# Nanobody changes against a RimJ/RimL family N-acetyltransferase

Target, a RimJ/RimL family protein N-acetyltransferase from the Terrabacteria group: MELTTERLLLRPWRESDAEALYQYAKDPAVGPIAGWKPHTSVENSREIIRYILSAEGTYAVCLKNDGKPIGCVGLSLGEASNLHLPDTEGEIGYWIGVPFWGQGLIPEAVREVMRHGFEDLKLDKIWCGYFDGNDKSRRVQEKCGFVYHHTNKDIHWKLMDDIRTEHVTCITRQEWERQK

Starting nanobody (numbered sequentially, like the target): QVQLQESGGGLVMTGGSLRLSCAVSGRTSGPYLLAWFRQAPGKEREFVSGMFLATGKTYSADSVKDRFTISRDKTKNTVYLQMNSLKPEDTAVYYCAASLVLGLSLDYDDEDSYYWGQGTQVTVSS

The two are predicted to dock like this:
């Protein structure tokens, strides 16, 4: 259940990670642009680990030298995904703490999760998306080979009580294999 | 948008059991928390039990955790609340609720983040 890259260990979340999670997820620059509220306490973060981040296919992004989480990357399958996908398809989501932006770490993590999805899980297609205006996430998806699919406009995003536009991207197994 | 329709409410004697159902349709993007809330006359709506679809894990309020069980039938897209050992204080309107915007945030008391069913009455008599 662990994946590795050049710089990263991608491992299951543990409730003992709650302090590290809170340190980064409390920052309003991280969650709201991706559609979720900042974490409010270490215990709030611990509950999120227990009930959400402990899902199979959801990884703590850790630097190899440290072992403490600095972000998250996940591959959700079938009905566990936000898109209600067939079991042969998955959806990738991610975030990383502000001090680690601009270092290519999320594209590195996403590529390894894509490899796992296509090679180990035998998926036919992987989806991703970003809210309009989230240029950093758009660039991650472009760097990883995701291709624009469609846009959903005028989404009432209840958690943040605002209106959002989401751009949806995907990559097929065939497209991924051509890049390799 | 998600649509929620509760059923299975009714009158039951103290110590009895009742099973509530919630049909879920019109799914959209976003991981779900599927939950039951209840509201007794003159009281605020309170969380009863919930299921996080990402993990399948459940959480129940302390007052009901030994007696009520939330479950889901994936093939029928229906969530259930099995209520055992019912007491008069369990009398309330029971609401099914769904949160489509989960990300990395939990707030059981933020009613504005949920879609709500219309409710079903449960009455527990002495």
């Amino acid at each position: 259940m662990e994946l590795t890259t050049e710089r990263l260990l991608l491992r299951p979340w543990r409730e003992s990670d709650a302090e590290a999670l809170y340190q980064y997820a409390k920052d309003p620059a991280v969650g709201p642009i991706a559609g979720w509220k900042p974490h409010t306490s270490v215990e709030n973060s611990r509950e999120i680990i227990r009930y959400i981040l402990s899902a199979e296919g959801t990884y703590a992004v850790c630097l190899k030298n440290d072992g403490k989480p600095i972000g998250c990357v996940g591959l959700s399958l079938g009905e566990a995904s936000n898109l209600h996908l067939p079991d042969t398809e998955g959806e990738i989501g991610y975030w990383i703490g502000v001090p680690f932006w601009g270092q290519g770490l999320i594209p590195e993590a996403v590529r390894e999760v894509m490899r796992h999805g296509f090679e180990d899980l035998k998926l036919d297609k992987i989806w991703c998306g970003y809210f309009d205006g989230n240029d950093k996430s758009r660039r991650v998806q472009e760097k990883c080979g995701f291709v624009y699919h469609h846009t959903n406009k005028d989404i009432h995003w209840k958690l943040m009580d605002d209106i959002r536009t989401e751009h949806v991207t995907c990559i097929t197994r065939q497209e991924w294999e051509r890049q390799k | 948008q998600v649509q929620l329709q509760e059923s299975g409410g009714g009158l039951v004697m103290t110590g009895g059991s009742l099973r509530l159902s919630c049909a879920v349709s019109g799914r959209t993007s976003g991981p779900y928390l599927l939950a039951w809330f209840r509201q007794a006359p003159g009281k605020e709506r309170e969380f009863v039990s919930g299921m996080f679809l990402a993990t399948g894990k459940t959480y129940s309020a302390d007052s009901v955790k030994d007696r009520f069980t939330i479950s889901r039938d994936k093939t029928k897209n229906t969530v259930y609340l099995q209520m055992n050992s019912l007491k008069p204080e369990d009398t309330a309107v029971y609401y099914c609720a769904a949160s489509l915007v989960l990300g990395l945030s939990l707030d059981y008391d933020d009613e504005d983040s949920y879609y709500w069913g219309q409710g079903t009455q449960v009455t527990v008599s002495s």

All structures and binding outcomes here were computed, and none rests on an affinity measurement.

## Round 1: K57->S

K57->S in CDR2 sharply reduced predicted binding relative to the starting design, which remained the reference. Lysine had hydrogen-bonded to the backbone of target R50 and rested against Y51. Serine kept only the Y51 contact, probably being too short to reach that backbone.

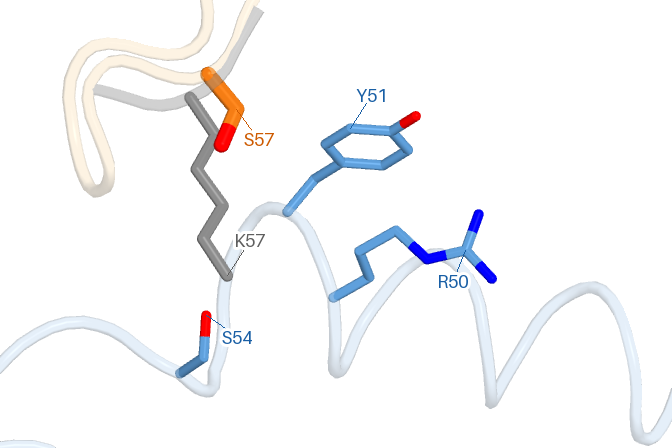
K57->S beside target R50, Y51 and S54, with the old side chain gray, the new one orange and target residues blue. Dashes in these pictures mark polar contacts in a single prediction; the text counts only contacts that most of the models share.

## Round 2: T55->E and G103->A

Pairing T55->E in CDR2 with G103->A in CDR3 greatly reduced predicted binding. T55 had hydrogen-bonded to the backbone of target Y51 and nestled against Y51, I52 and A55, while G103 had grazed target W36. The variant could not be placed reliably, leaving the responsible change unknown.

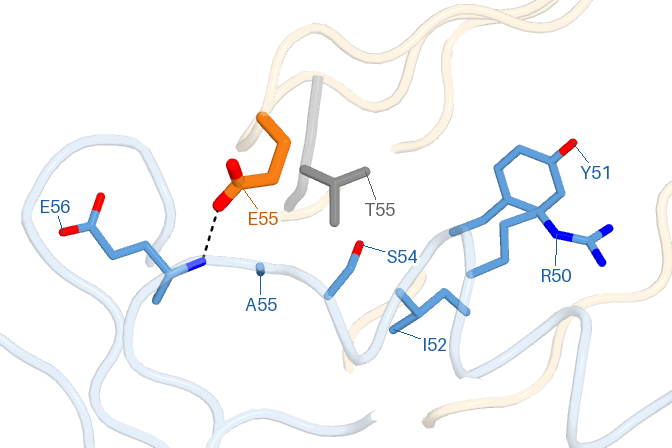
T55->E near target Y51, I52 and A55.

## Round 3: T55->V and L106->T

Predicted binding was again much reduced with T55->V and the CDR3 change L106->T. Valine lacks threonine's hydrogen-bonding hydroxyl, and threonine offers less hydrophobic surface than the leucine that had lain against target E47 and I48. Either loss could have mattered, but no dependable model of the complex emerged.

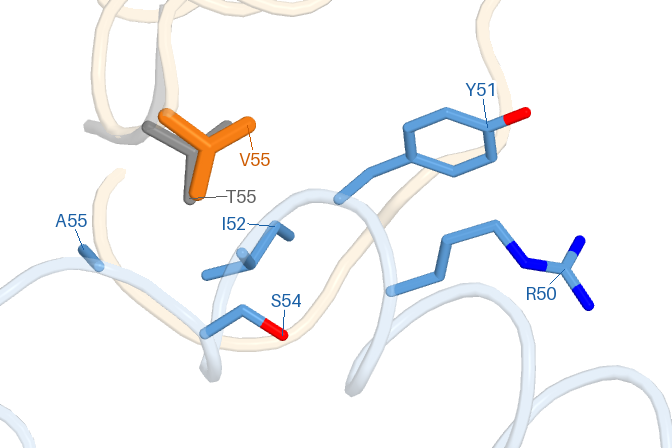
T55->V near target Y51, I52 and A55.

## Round 4: R27->D

R27->D in CDR1 left predicted binding essentially unchanged and was not kept. Arginine had leaned on target H84, which aspartate only brushed. Elsewhere, binder D112 gained a backbone hydrogen bond to target K158. Tolerance of a charge reversal suggested that position 27 contributed little.

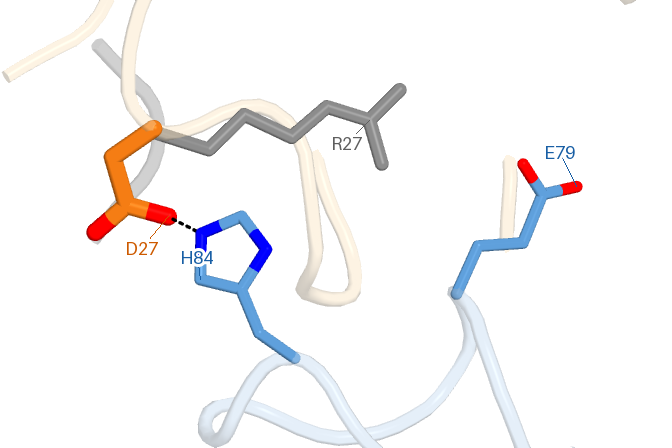
R27->D with target E79 and H84.

## Round 5: L104->G

L104->G in CDR3 greatly improved predicted binding and became the reference. Leucine had contacted target W36, I48, L53 and W95, with a backbone hydrogen bond to H39. Glycine made only glancing contacts, but its neighbors gained: binder G103 took over the bond to H39, S105 hydrogen-bonded to the backbone of target P38, and L102 met target L159. Removing the side chain may have let the loop settle more comfortably, outweighing the lost hydrophobic contacts.

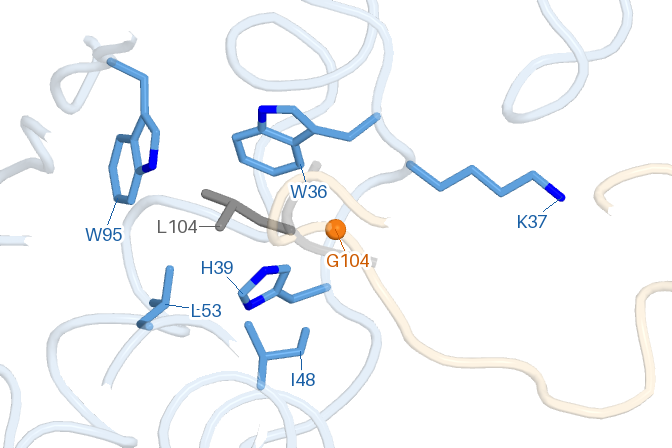
L104->G among target W36, H39, I48, L53 and W95.

## Round 6: F52->Y

With F52->Y in CDR2, predicted binding was strongly reduced. Either ring lay against target Y51 and I52, but binder L102 lost target L159 and binder S105 lost its bond to target P38. The added hydroxyl may have shifted the nanobody, though the local contacts did not show how.

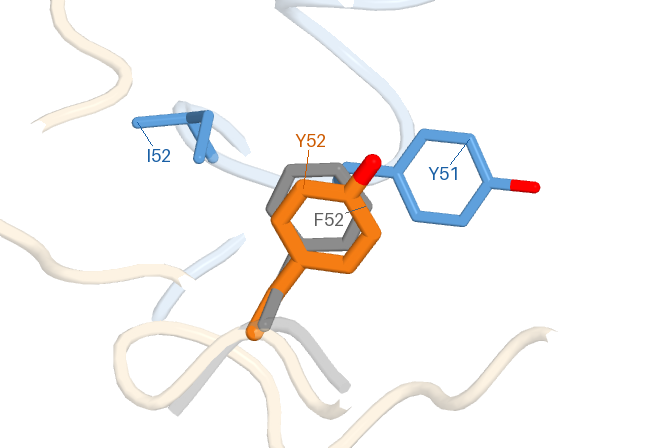
F52->Y beside target Y51 and I52.

## Round 7: P31->S and E111->S

Together, P31->S in CDR1 and E111->S in CDR3 improved predicted binding, and both entered the reference. Proline had simply rested on target N82, whereas serine hydrogen-bonded to it, as binder S29 now did too. Binder G30 switched its backbone bond from target S81 to A80, and binder A54 reached target I52. Binder R72 lost its salt bridge to target E79, and binder L100 left target L159.

Position 111 had no stable contact before or after. Better polar pairing in CDR1 was a plausible explanation, but neither change was tested alone.

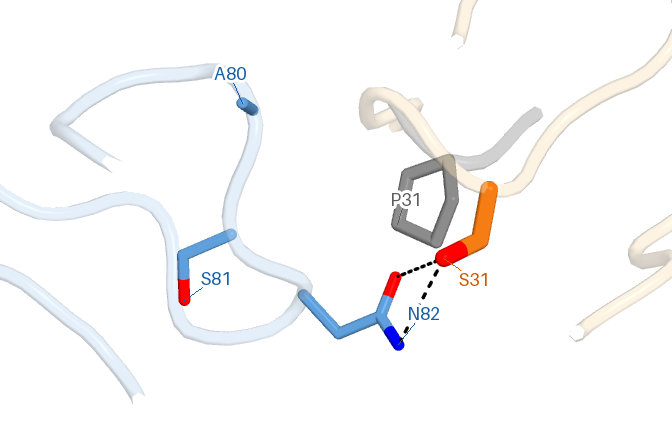
P31->S near target A80, S81 and N82.

## Round 8: G30->S and K57->R

Predicted binding was about the same after G30->S and K57->R, so neither was retained. S30 kept the backbone pairing with target A80 and added a side-chain bond there, but binder S31 lost its bond to target N82. R57 preserved lysine's contacts with target R50 and Y51 while bringing its positive charge close to that of R50. Gains and costs may have canceled.

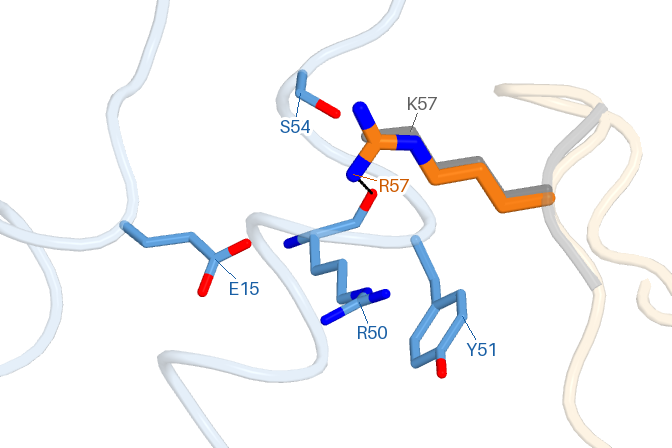
K57->R with target R50, Y51 and S54.

## Round 9: F52->Y and G103->L

Combining F52->Y with G103->L markedly reduced predicted binding. Y52 still touched target Y51 and I52, and L103 kept the backbone bond to target H39 while adding contact with W36. Binder S105, however, lost its backbone pairing with target K37. Since F52->Y had been costly alone, leucine's own effect remained unclear.

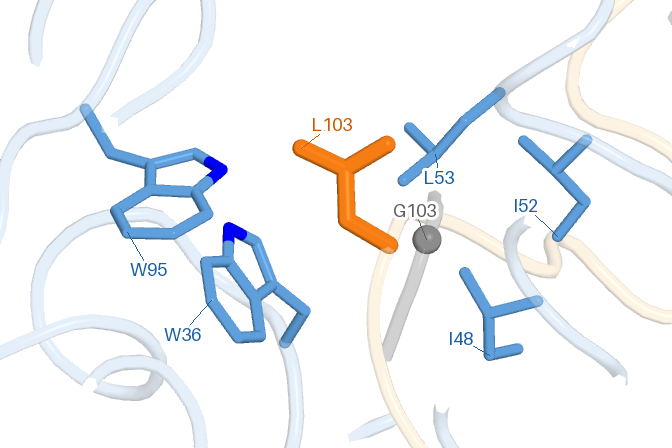
G103->L among target W36, I48, I52, L53 and W95.

## Round 10: S29->D

S29->D in CDR1 reduced predicted binding. Serine had hydrogen-bonded to target N82. Aspartate instead bonded to that residue's backbone and lay against S81 and N82, while binder S31 lost its own bond to N82. A small, neutral hydroxyl seemed to suit this polar loop better than a carboxylate.

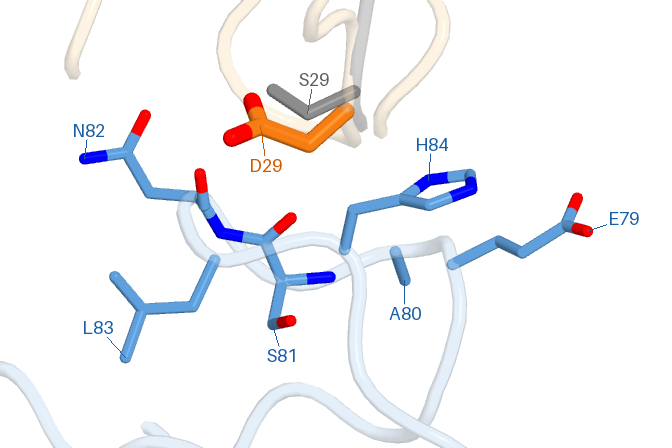
S29->D along the target loop from E79 to H84.

## Round 11: S105->P

S105->P in CDR3 made no appreciable difference to predicted binding and was set aside. Serine had hydrogen-bonded to the backbones of target K37 and P38. Proline, which cannot donate such bonds, sat against K37, P38 and N44, and binder D110 lost its salt bridge to K37. Close packing apparently compensated for the missing polar contacts.

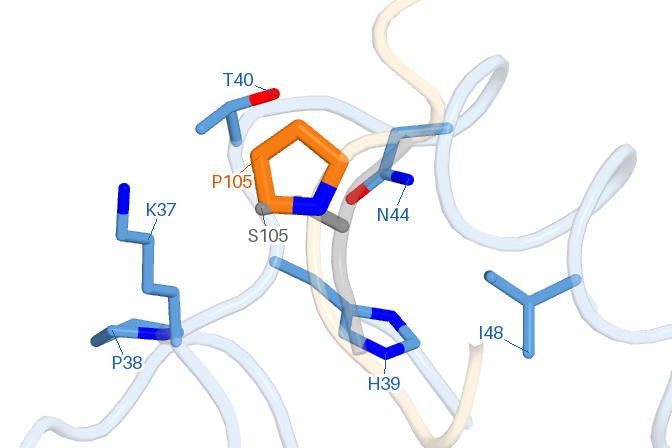
S105->P near target K37, P38 and N44.

## Round 12: F52->L and L102->K

A large reduction in predicted binding followed F52->L with L102->K. F52 had covered target Y51 and I52, and L102 in CDR3 had touched target W36, W157 and L159. The variant's placement was too uncertain to read contacts from. Losing an aromatic ring or placing a charge among hydrophobic residues could each have been responsible.

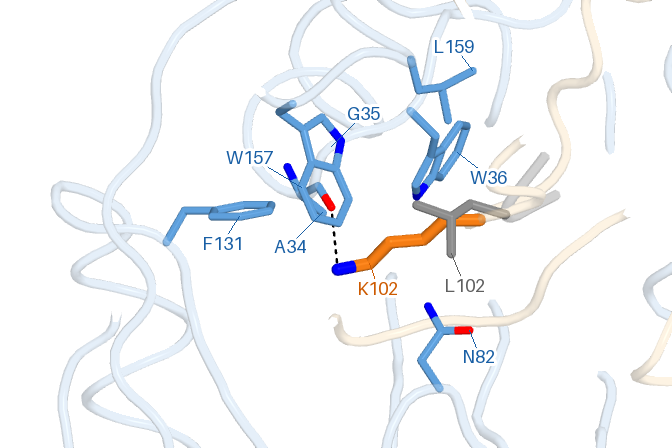
L102->K near target W36, W157 and L159.

## Round 13: L106->S

On its own, L106->S reduced predicted binding substantially. Leucine had pressed against I48 on a target helix, whereas serine only skimmed P38, T40, N44 and I48. Binder K57, L102 and S105 also lost contacts, suggesting that this hydrophobic side chain steadied the wider interface. That reading also fitted round 3, where threonine replaced it.

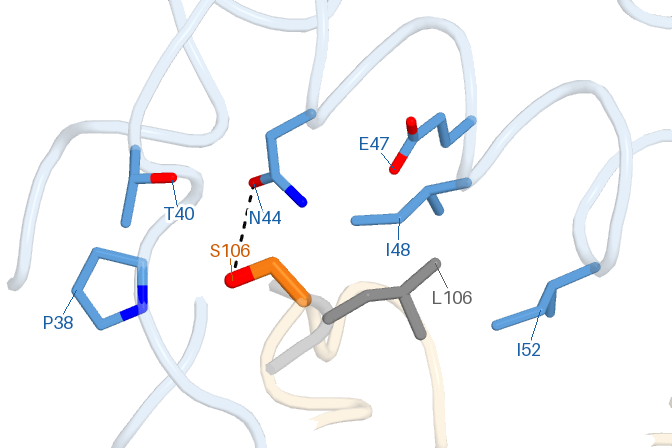
L106->S near target P38, T40, N44 and I48.

## Round 14: L102->G and G103->L

Predicted binding was heavily reduced by L102->G with G103->L, which moved the leucine one place along CDR3. G102 lost the close contacts with target W36, W157 and L159, while L103 touched W36 and kept the backbone bond to H39. Binder R72 regained its salt bridge to target E79, but CDR1 lost its bonds to target A80 and N82. The relocated leucine seemed a poor substitute, although the two effects could not be separated.

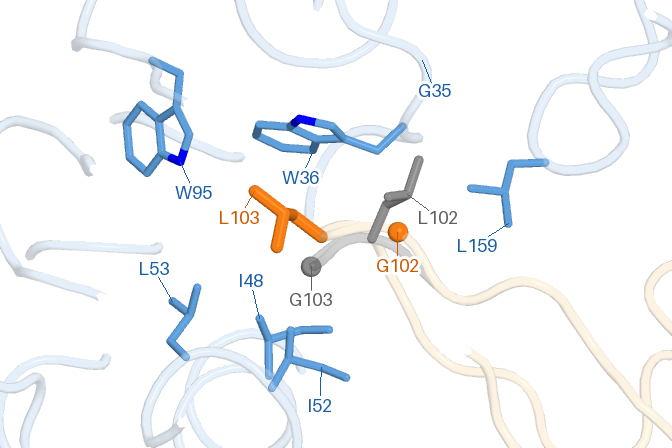
L102->G and G103->L near target W36, I48, I52 and L159.

## Round 15: G104->D

G104->D reduced predicted binding. Where glycine had lightly touched target W36, K37, H39 and I48, aspartate lay against K37 and L159 without forming a salt bridge. Binder S105 lost its bonds to target K37 and P38, and binder F52 lost target I52. As with leucine, a side chain here appeared to hinder the loop's fit.

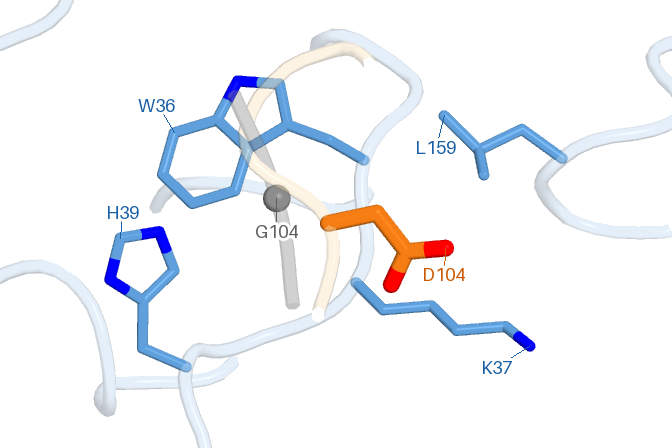
G104->D with target W36, K37, H39 and L159.

## Round 16: K57->R and L100->R

K57->R with the CDR3 change L100->R left predicted binding severely reduced. R57 retained the contacts with target R50 and Y51, R100 lay on target W157 as leucine had, and binder L102 gained target G35. These contacts did not explain the decline. Because R57 had been tolerated in round 8, L100->R was the likelier cause, though it was never isolated.

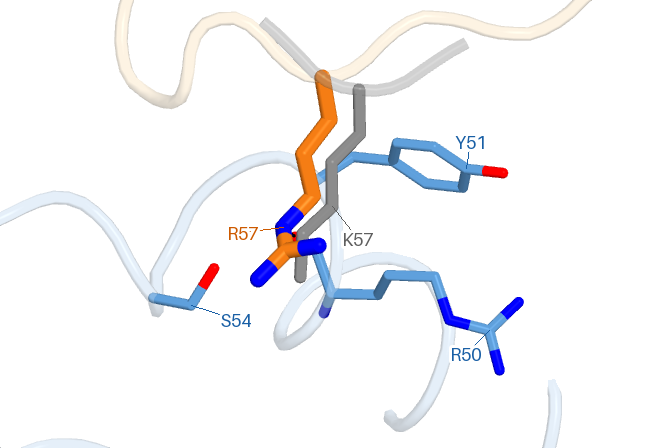
K57->R beside target R50, Y51 and S54.

## Round 17: G30->N and D112->T

With G30->N in CDR1 and D112->T in CDR3, predicted binding was effectively unchanged, and the reference stood. N30 kept the backbone bond to target A80 and added side-chain contact, while T112 kept the backbone bond to target K158. Bonds made through the main chain probably left these side chains some freedom to vary.

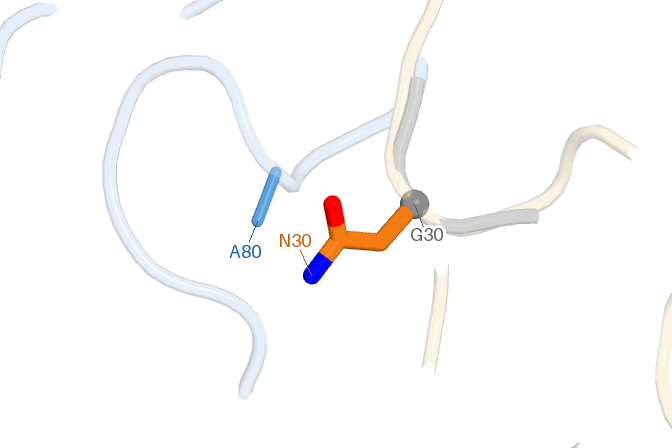
G30->N beside target A80.

## The final design

The best design was the reference from round 7, carrying L104->G, P31->S and E111->S. Its predicted binding was greatly improved over the start, and its interface was modeled with confidence.

Final nanobody: QVQLQESGGGLVMTGGSLRLSCAVSGRTSGSYLLAWFRQAPGKEREFVSGMFLATGKTYSADSVKDRFTISRDKTKNTVYLQMNSLKPEDTAVYYCAASLVLGGSLDYDDSDSYYWGQGTQVTVSS

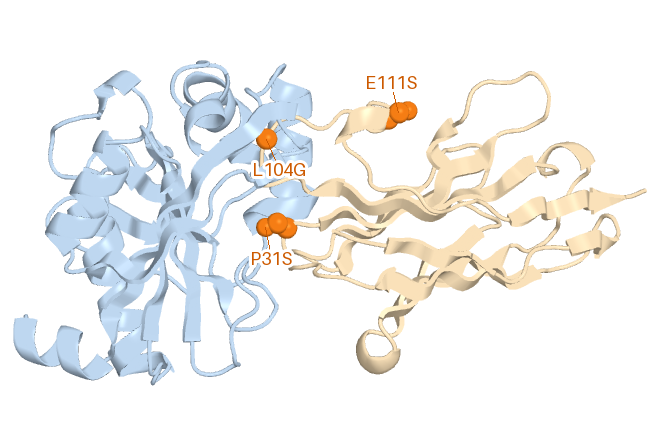
The final complex, with the target pale blue, the binder pale orange and side chains that differ from the start as orange spheres.

## What this target wants from a binder

In CDR3, the predictions favored glycine at binder position 104 over leucine or aspartate, with the neighboring residues hydrogen-bonding to target K37 to H39. They also favored hydrophobic L106 against target I48, and disfavored serine there. Evidence from paired changes tentatively supported keeping G103, L100 on target W157, and L102 among target W36, W157 and L159, and avoiding positive charge at 100 and 102.

Against the target helix bearing R50, Y51 and I52, the predictions favored phenylalanine over tyrosine at binder position 52, and a long hydrogen-bond donor such as lysine over serine at 57. Binder T55 offered both packing and a hydrogen bond, although it was only ever changed alongside another residue.

At target N82, the predictions favored serine over aspartate at binder position 29 and, less certainly, serine at 31. Binder positions 27, 30, 105 and 112 tolerated the substitutions tried. Throughout, extra contact at a single residue appeared to matter less than preserving the fit of the surrounding loops.